# Designing a nanobody against an addiction module antidote protein

The target is a bacterial addiction module antidote protein: MNRDNLIKNTESYHDEFIASLKDPEEAYGYLQVALEEYQIDNHAEALLVALRNIADAQGGMTELARKTHLNRQNLYSILSKKGNPRLDTFGLILKGLGFKLTIEQGSSHVN

Starting nanobody, numbered sequentially along its chain: EVQLVESGGRLVRTGGSLRLSCAASGYTYRFFTIGWFRQAPGKEREVVAAIHPSISATWYADSVKGRFTISRDNAKNTVYLQMNSLKPEDTAVYYCARGRLLDPFTVDPDGFAYWGQGTQVTVSS

A model of the two together, with the target as the first chain:
């Protein structure tokens, strides 16, 4: 596979994917899967990228900073692949994106 | 544990058509790249086609372009590979595989997290 074609396809894919996340149900499902993956492998990178992508669909980091009252530069750092947001910051970001934290009983419990 | 299950492989004649299915439990396909791979006897596993189920982005190897179509059914959490105009060189074990959220565009087998057991497709003259 040509590396240049791969890079170009990734840029096209990313723009289309961000556009799809403007649908709230799509964004919700995406975040839910990212959270599930995080709980399996304890690797936060994909979850942080998911939050960033959803923010990009909702007006970007400028709009998220406005909604959360967080510094825009700090949001870039927090939502980078190497970020590690505090619990309170994570909650503010979720709220700013239109989500809330809830608890679901574990997978060993079936209704 | 999560498993990908391929089905639909069988013996078909040259020029025939066949549809393969790749099903997983739950919600795994919606936001992952699903790739179809194949491995003929004595050859390395090669990527055939890929799709991200939540968007329309698709990719095809040159050897199958115009003949194979990858698609998805969100209601069934299933990805399909429609194979038309089959040739003897398409004979192989076909595998589906799920990518990682951070590597949705890779077609390198090392970039995929879960693999099915494979389904045999044999194309006779």
């Amino acid at each position: 596979m040509n590396r240049d074609n791969l890079i170009k396809n990734t840029e096209s894919y990313h723009d289309e994917f961000i556009a799809s996340l403007k649908d709230p149900e799509e964004a919700y499902g995406y975040l839910q899967v990212a959270l599930e993956e995080y709980q399996i492998d304890n690797h936060a990178e994909a979850l942080l990228v998911a939050l960033r992508n959803i923010a990009d669909a909702q007006g970007g980091m400028t709009e998220l900073a406005r909604k959360t009252h967080l510094n825009r530069q700090n949001l870039y750092s927090i939502l980078s692949k190497k970020g590690n947001p505090r619990l309170d910051t994570f909650g503010l970001i979720l709220k700013g994106l239109g989500f809330k934290l809830t608890i679901e009983q574990g997978s060993s419990h079936v209704n | 544990e999560v498993q990908l299950v391929e089905s639909g492989g069988r013996l078909v004649r040259t020029g025939g058509s066949l549809r393969l299915s790749c099903a997983a439990s739950g919600y795994t396909y919606r936001f992952f790249t699903i790739g179809w791979f194949r491995q003929a006897p004595g050859k390395e596993r090669e990527v055939v086609a890929a799709i991200h189920p939540s968007i329309s982005a698709t990719w095809y190897a040159d050897s199958v372009k115009g003949r194979f179509t990858i698609s998805r059914d969100n209601a069934k959490n299933t990805v399909y590979l429609q194979m038309n105009s089959l040739k003897p060189e398409d004979t192989a074990v076909y595998y589906c595989a799920r990518g990682r959220l951070l590597d949705p565009f890779t077609v390198d087998p090392d970039g995929f997290a879960y693999w099915g057991q494979g389904t045999q497709v044999t194309v006779s003259s």

The structures and effects on binding described here are a model's predictions, presumably sensible guesses but never measured.

## CDR1 and the neighbouring loops

What does F31H+S54R+V107L, a swap in each binding loop, do to the starting nanobody?

It is expected to reduce affinity. In the parent, F31 lies against target E26, G29, Y30 and V33, while S54 only grazes the target and V107 has no stable contact. The variant cannot be placed reliably, though the more polar histidine may be a poor match for the patch under F31.

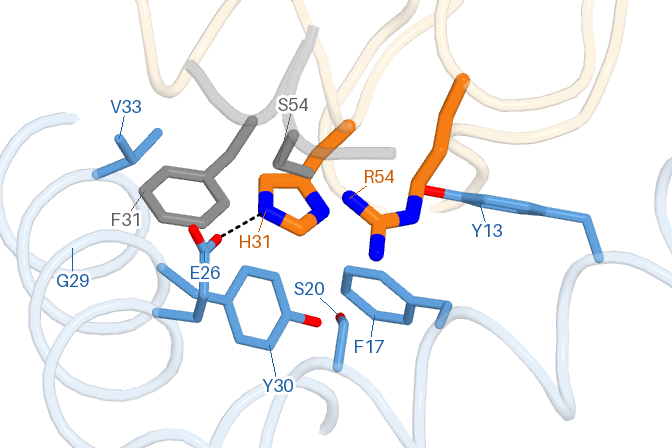
F31H and S54R near target F17, E26, Y30 and V33, with old side chains in gray, new ones in orange and target residues in blue. Throughout, dashed lines are the polar contacts of just the one model drawn; some don't hold up in repeat predictions, and the text doesn't count them.

How does F31V+F32R fare in CDR1?

Predicted affinity falls. The parent's F31 and F32 share target V33, and F32 also meets target E37. Arginine could in principle pair with that glutamate, but no dependable pose emerges. Removing the adjacent rings probably costs too much packing.

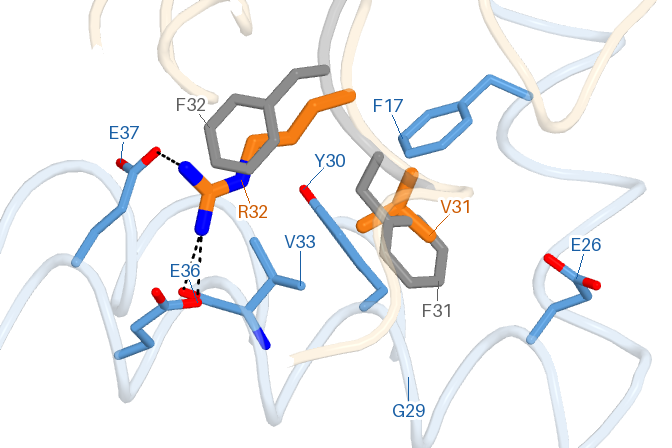
F31V and F32R beside target Y30, V33 and E37.

What about A57P+F105Y, in CDR2 and CDR3?

This pair should also weaken binding, according to the model. Binder A57 skims target Y13, and binder F105 rests on target T10. Proline restricts the backbone and tyrosine adds a hydroxyl that is costly to bury, but the pose is too uncertain to implicate either.

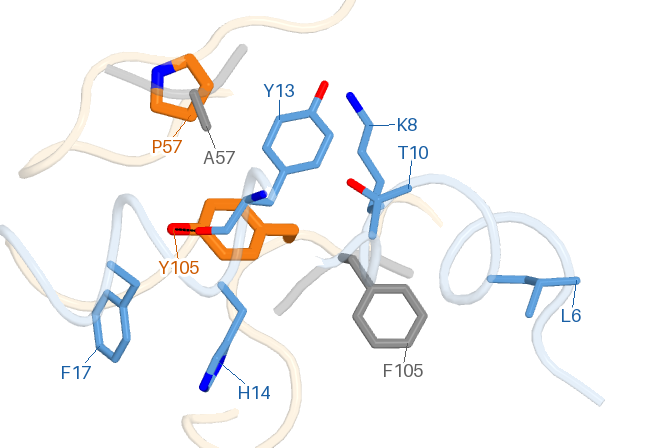
A57P and F105Y with target T10, Y13, H14 and F17.

What happens when F32R+P104E puts charges in CDR1 and CDR3?

Lower affinity is expected, so the starting design remains the parent. Its F32 touches target V33 and E37, and its P104 touches target Y13. The variant has no trustworthy pose. F32R has now featured in two setbacks, though never alone.

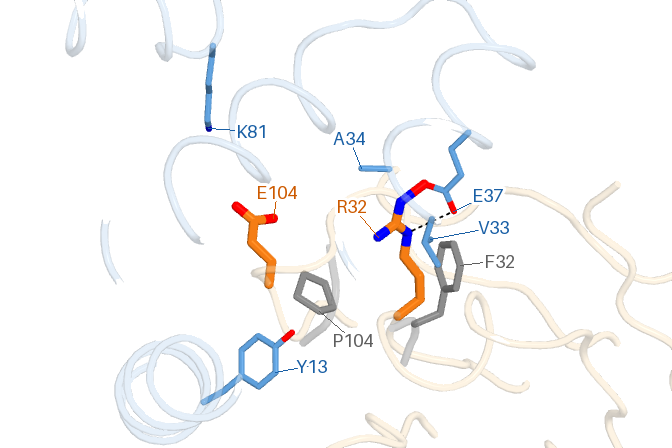
F32R and P104E with target Y13, V33 and E37.

And F32Y+L102S, in the same loops?

These swaps are expected to enhance affinity, and the variant becomes the parent. Y32 keeps the ring against target V33 and E37 and adds a hydrogen bond to E37, plausibly through its hydroxyl. The smaller S102 stays on target E45 and A46 but lets go of V49. The pose shifts, bringing binder V47, W59 and L101 against target M1, T10 and V33, respectively. Either swap could account for the gain.

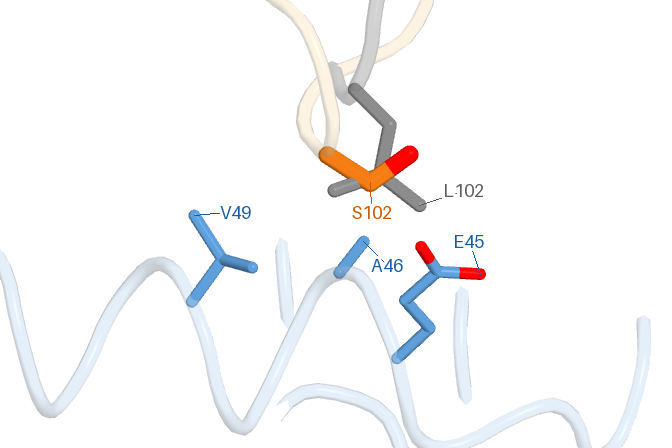
L102S beside target E45, A46 and V49.

## CDR2 and the surface around target Y13 and F17

What does H52F+A57G do within CDR2?

It raises predicted affinity, and both swaps carry forward. In the parent's pose, H52 leans on target F17, whereas F52 settles against target L6 and Y13, suitable neighbours for a nonpolar ring. G57 gives up most of alanine's contact with target Y13 but may free the loop to bend.

The pose moves again. Binder P53 meets target F17, binder S54 meets target Y13, and binder I55 forms a backbone hydrogen bond with target E16. Meanwhile, binder I55 and F105 leave target F17, and binder W59 leaves target T10.

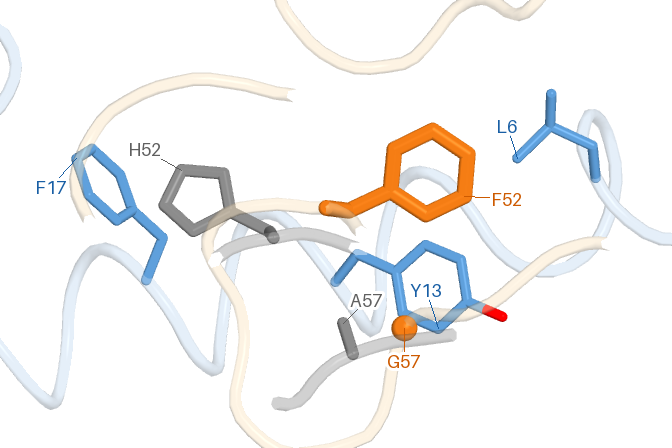
H52F and A57G with target L6, Y13 and F17.

How does Y29L+S54L+P104L, a leucine in each loop, turn out?

Affinity is expected to rise, making this the new parent. Where S54 touched target Y13, L54 reaches target F17, S20 and E26, with a backbone hydrogen bond to S20. Binder P104 has no stable contact by this round, but L104 also finds target F17. Binder position 29 makes no lasting contact either way.

Elsewhere, binder F31 gains target E26, binder I55 trades its hydrogen bond for packing against target Y13 and E16, and binder L101 loses target Y30 and A46. Covering target F17 with leucines is a plausible source of the gain, though no swap is tested alone.

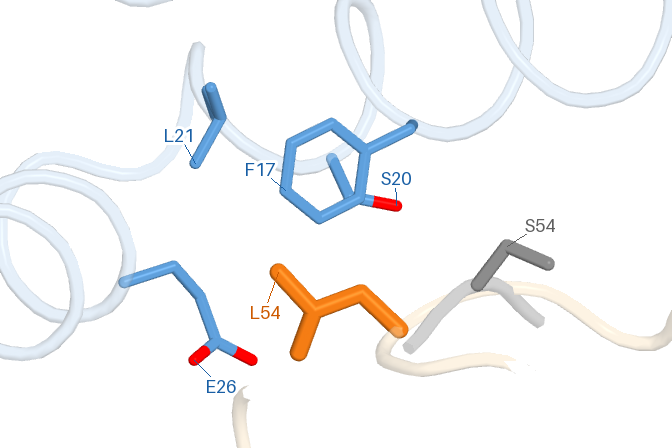
S54L near target F17, S20, L21 and E26, with the old binder overlaid on the new pose.

What follows from F52R+R98L, which adds an arginine to CDR2 and removes one from CDR3?

A large drop in affinity is predicted. R52 keeps target Y13 but loses L6, and L98 cannot replace the salt bridge from R98 to target E37. Binder L54 also releases target S20, and binder I55 loses a contact with target F17 that is back in this parent. Lost charge pairing and lost packing may both contribute.

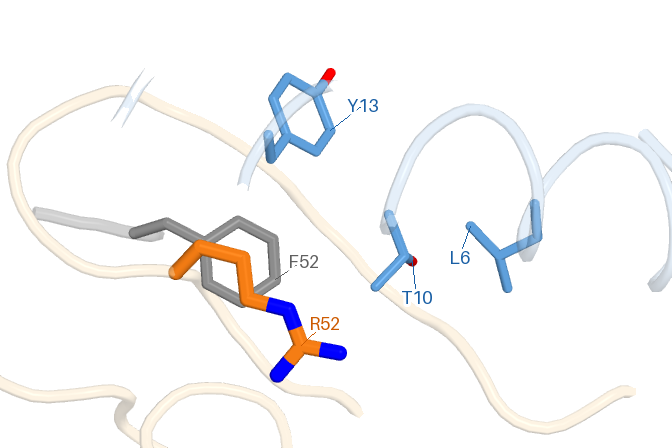
F52R with target L6, T10 and Y13.

What do the bulkier side chains of I55W+S102Y bring to CDR2 and CDR3?

They are expected to leave affinity about unchanged, and the parent stays. I55 sits against target Y13, E16 and F17, while W55 only brushes the surface. Binder S56 takes over that packing, but the backbone hydrogen bonds to target E16 and S20 disappear. Y102 retains target E45 and A46 and adds a backbone hydrogen bond with K81, so gains and losses may cancel.

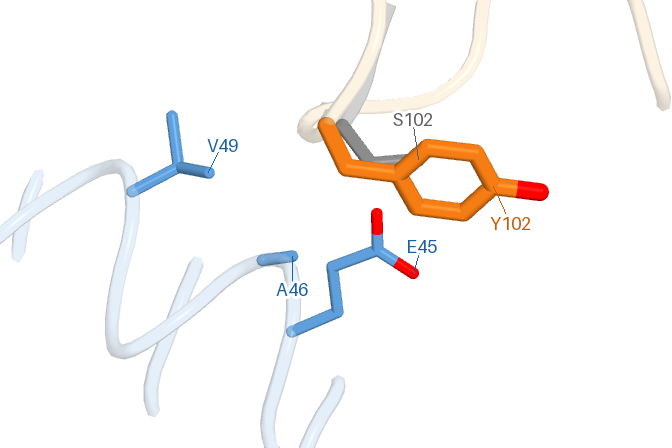
S102Y beside target E45, A46 and V49.

## The aromatic contacts across the loops

How does F31Q+W59Y play out in CDR1 and CDR2?

The round is expected to reduce affinity. Q31 holds target G29 and V33 but loses E26 and Y30. Binder W59 lies against target N2 and L6 and hydrogen-bonds to the N2 backbone, whereas Y59 merely grazes L6. Each replacement seems to cover less of its site.

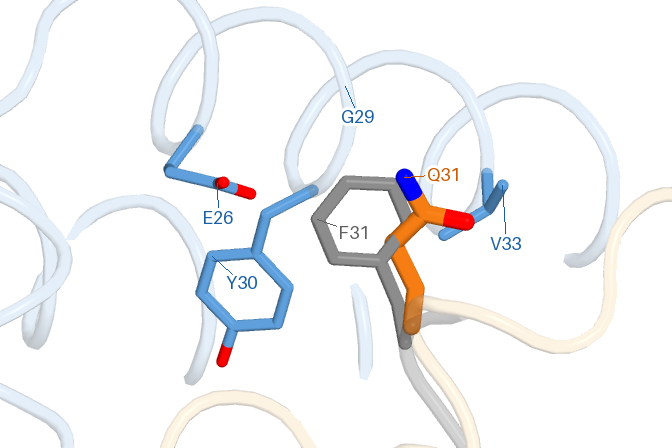
F31Q against target E26, G29, Y30 and V33.

What if those loops receive F31L+I55N+W59N instead?

Modelled affinity again declines. L31 keeps target Y30 and V33 but misses E26 and G29, suggesting that a nonpolar chain does not fully substitute for a flat ring. N55 loses isoleucine's packing, and N59 moves from target N2 and L6 to M1 and Y13. Binder S56 picks up packing with target E16 and F17 but drops its backbone hydrogen bond.

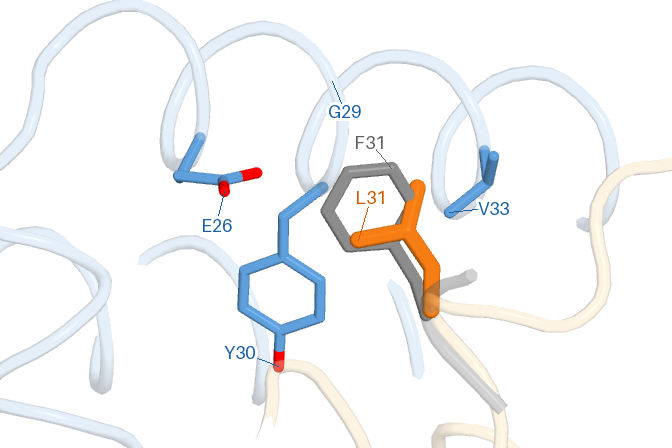
F31L against target E26, G29, Y30 and V33.

Where does L54K+F105L, in CDR2 and CDR3, lead?

It is expected to reduce affinity sharply. K54 touches target E16, F17 and S20, but lacks leucine's E26 contact and backbone bond to S20. Binder F105 now spans target T10, Y13, H14 and F17, and L105 falls short of F17. Binder F31, I55 and S56 lose contacts as well. Despite the nearby glutamates, lysine forms no compensating salt bridge.

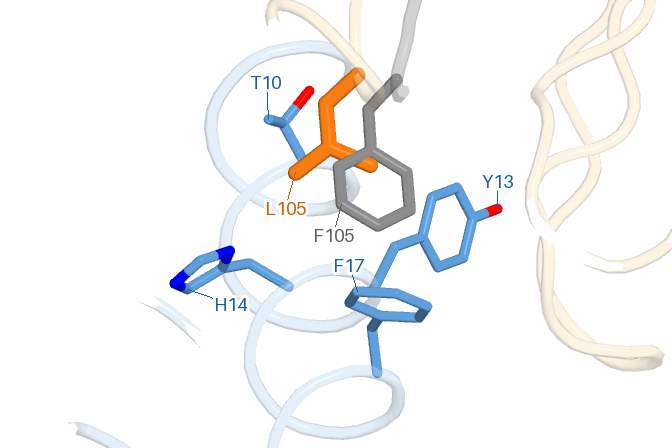
F105L with target T10, Y13, H14 and F17.

What comes of F52H+S102G, which restores the CDR2 histidine and trims CDR3?

Much weaker binding is predicted. H52 retains target Y13 but not L6, just as arginine did. G102, with no side chain, loses target E45 and hardly reaches A46. Binder F31 and L54 also shed packing with target E26 and S20, respectively. The result fits a preference for phenylalanine at 52, though glycine may share the blame.

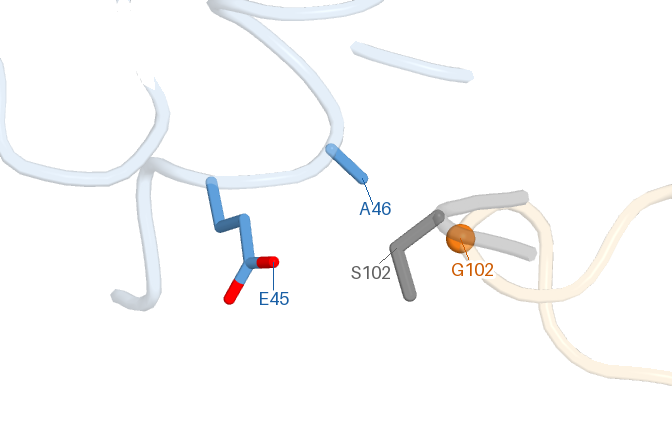
S102G beside target E45 and A46.

How about R30N+F105M, in CDR1 and CDR3?

Expected affinity goes down. Neutral N30 forfeits the salt bridge from R30 to target E26. M105 preserves packing with target Y13, H14 and F17 and makes a backbone hydrogen bond with T10, while binder L104 gains target Y30. The missing salt bridge therefore looks the likelier cause, although it is not isolated.

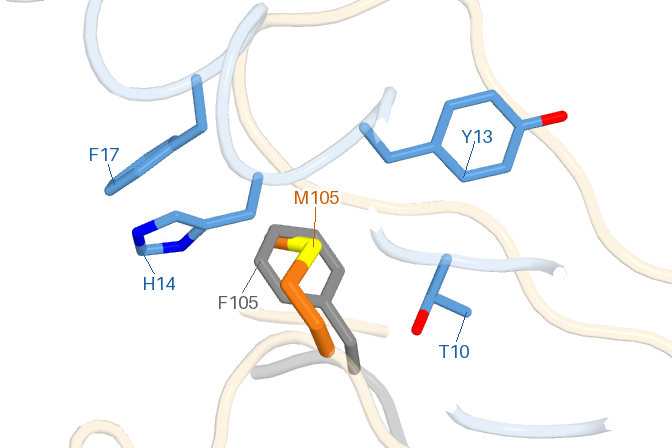
F105M with target T10, Y13, H14 and F17.

## The patch around target V33 and E37

What does Y32V+P53W do to CDR1 and CDR2?

A steep loss of affinity is expected. The parent's Y32 packs against target V33 and E37 and hydrogen-bonds to the latter, while its P53 rests on target F17. Valine has no hydroxyl, and tryptophan may crowd or reshape CDR2, but without a reliable pose these remain guesses.

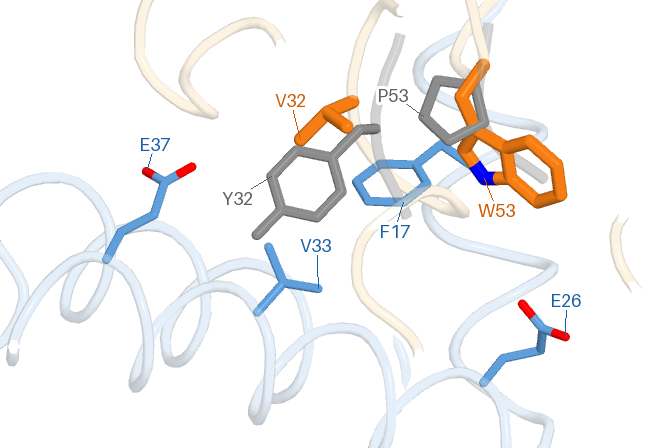
Y32V and P53W with target F17, V33 and E37.

And S56N+G57A+L101K, across CDR2 and CDR3?

This combination is expected to reduce affinity greatly. Binder S56 hydrogen-bonds with target E16, binder G57 skims target Y13, and binder L101 lies on target V33, A34 and E37. A charge may be unwelcome over valine and alanine, or CDR2 may be distorted. The variant cannot be positioned with confidence, so its contacts offer no explanation.

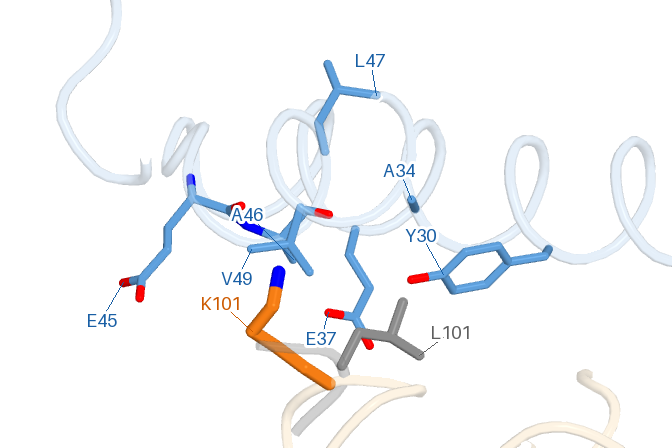
L101K near target Y30, A34, E37 and A46, with the variant overlaid on the parent's pose.

What is the effect of L101H+T106F, both in CDR3?

Predicted affinity falls a long way. H101 leaves target V33, A34 and E37 for Y30 and A50. F106 packs against target L6, which threonine only grazed, but binder W59 and V107 lose that residue, and binder S102 loses target E45. New contacts with target I7 and N5 apparently do not make up for the rearrangement.

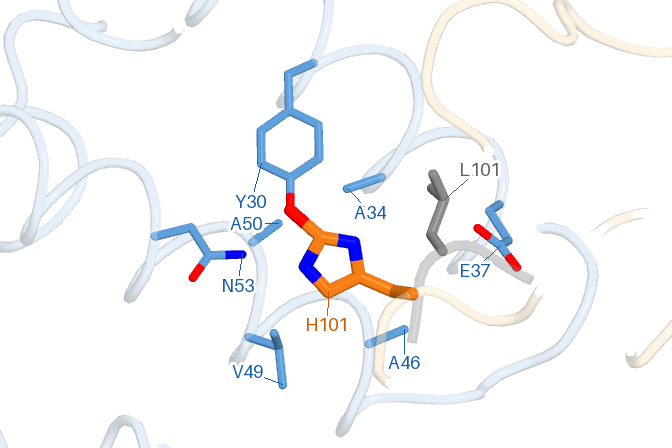
L101H with target Y30, A34, E37 and A50.

## The whole interface

The best design carries Y29L+F32Y+H52F+S54L+A57G+L102S+P104L. It is expected to bind far more strongly than the starting nanobody, and its interface is predicted with moderate confidence.

Its sequence is: EVQLVESGGRLVRTGGSLRLSCAASGYTLRFYTIGWFRQAPGKEREVVAAIFPLISGTWYADSVKGRFTISRDNAKNTVYLQMNSLKPEDTAVYYCARGRLSDLFTVDPDGFAYWGQGTQVTVSS

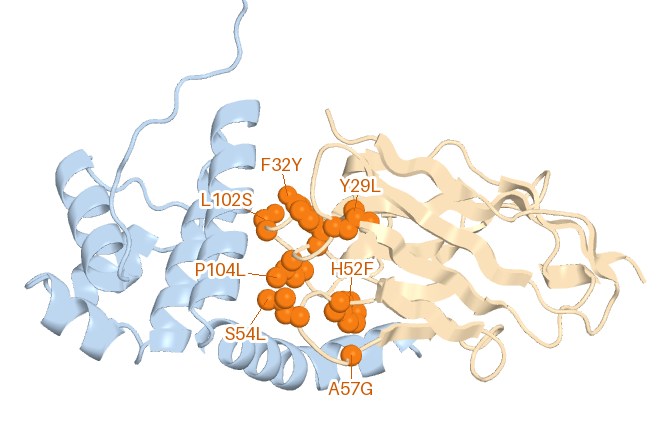
The final complex, with the target in pale blue, the binder in pale orange and side chains that differ from the start as orange spheres.

Along the target helix from E26 to E37, the predictions favor nonpolar packing flanked by positive charges. Binder F31, Y32 and L101 gather around target V33, while binder R30 and R98 form salt bridges with target E26 and E37, respectively. Tyrosine at 32 offers both a ring and a hydrogen bond.

From target N2 to S20, they favor aromatic side chains at binder F52, W59 and F105, and aliphatic ones at binder P53, L54, I55 and L104, around target F17. Small residues complete CDR2, with binder S56 bonding to target E16 and glycine at 57. Binder position 102 appears more tolerant, since serine and tyrosine each maintain contact with target E45 and A46.

Because the swaps come in groups, preferences at single positions are inferences. With that caution, the predictions argue against replacing the binder's ring at 31, removing its arginines at 30 and 98, shrinking 102 to glycine, or putting charges at its packing positions 32, 52, 54, 101 and 104.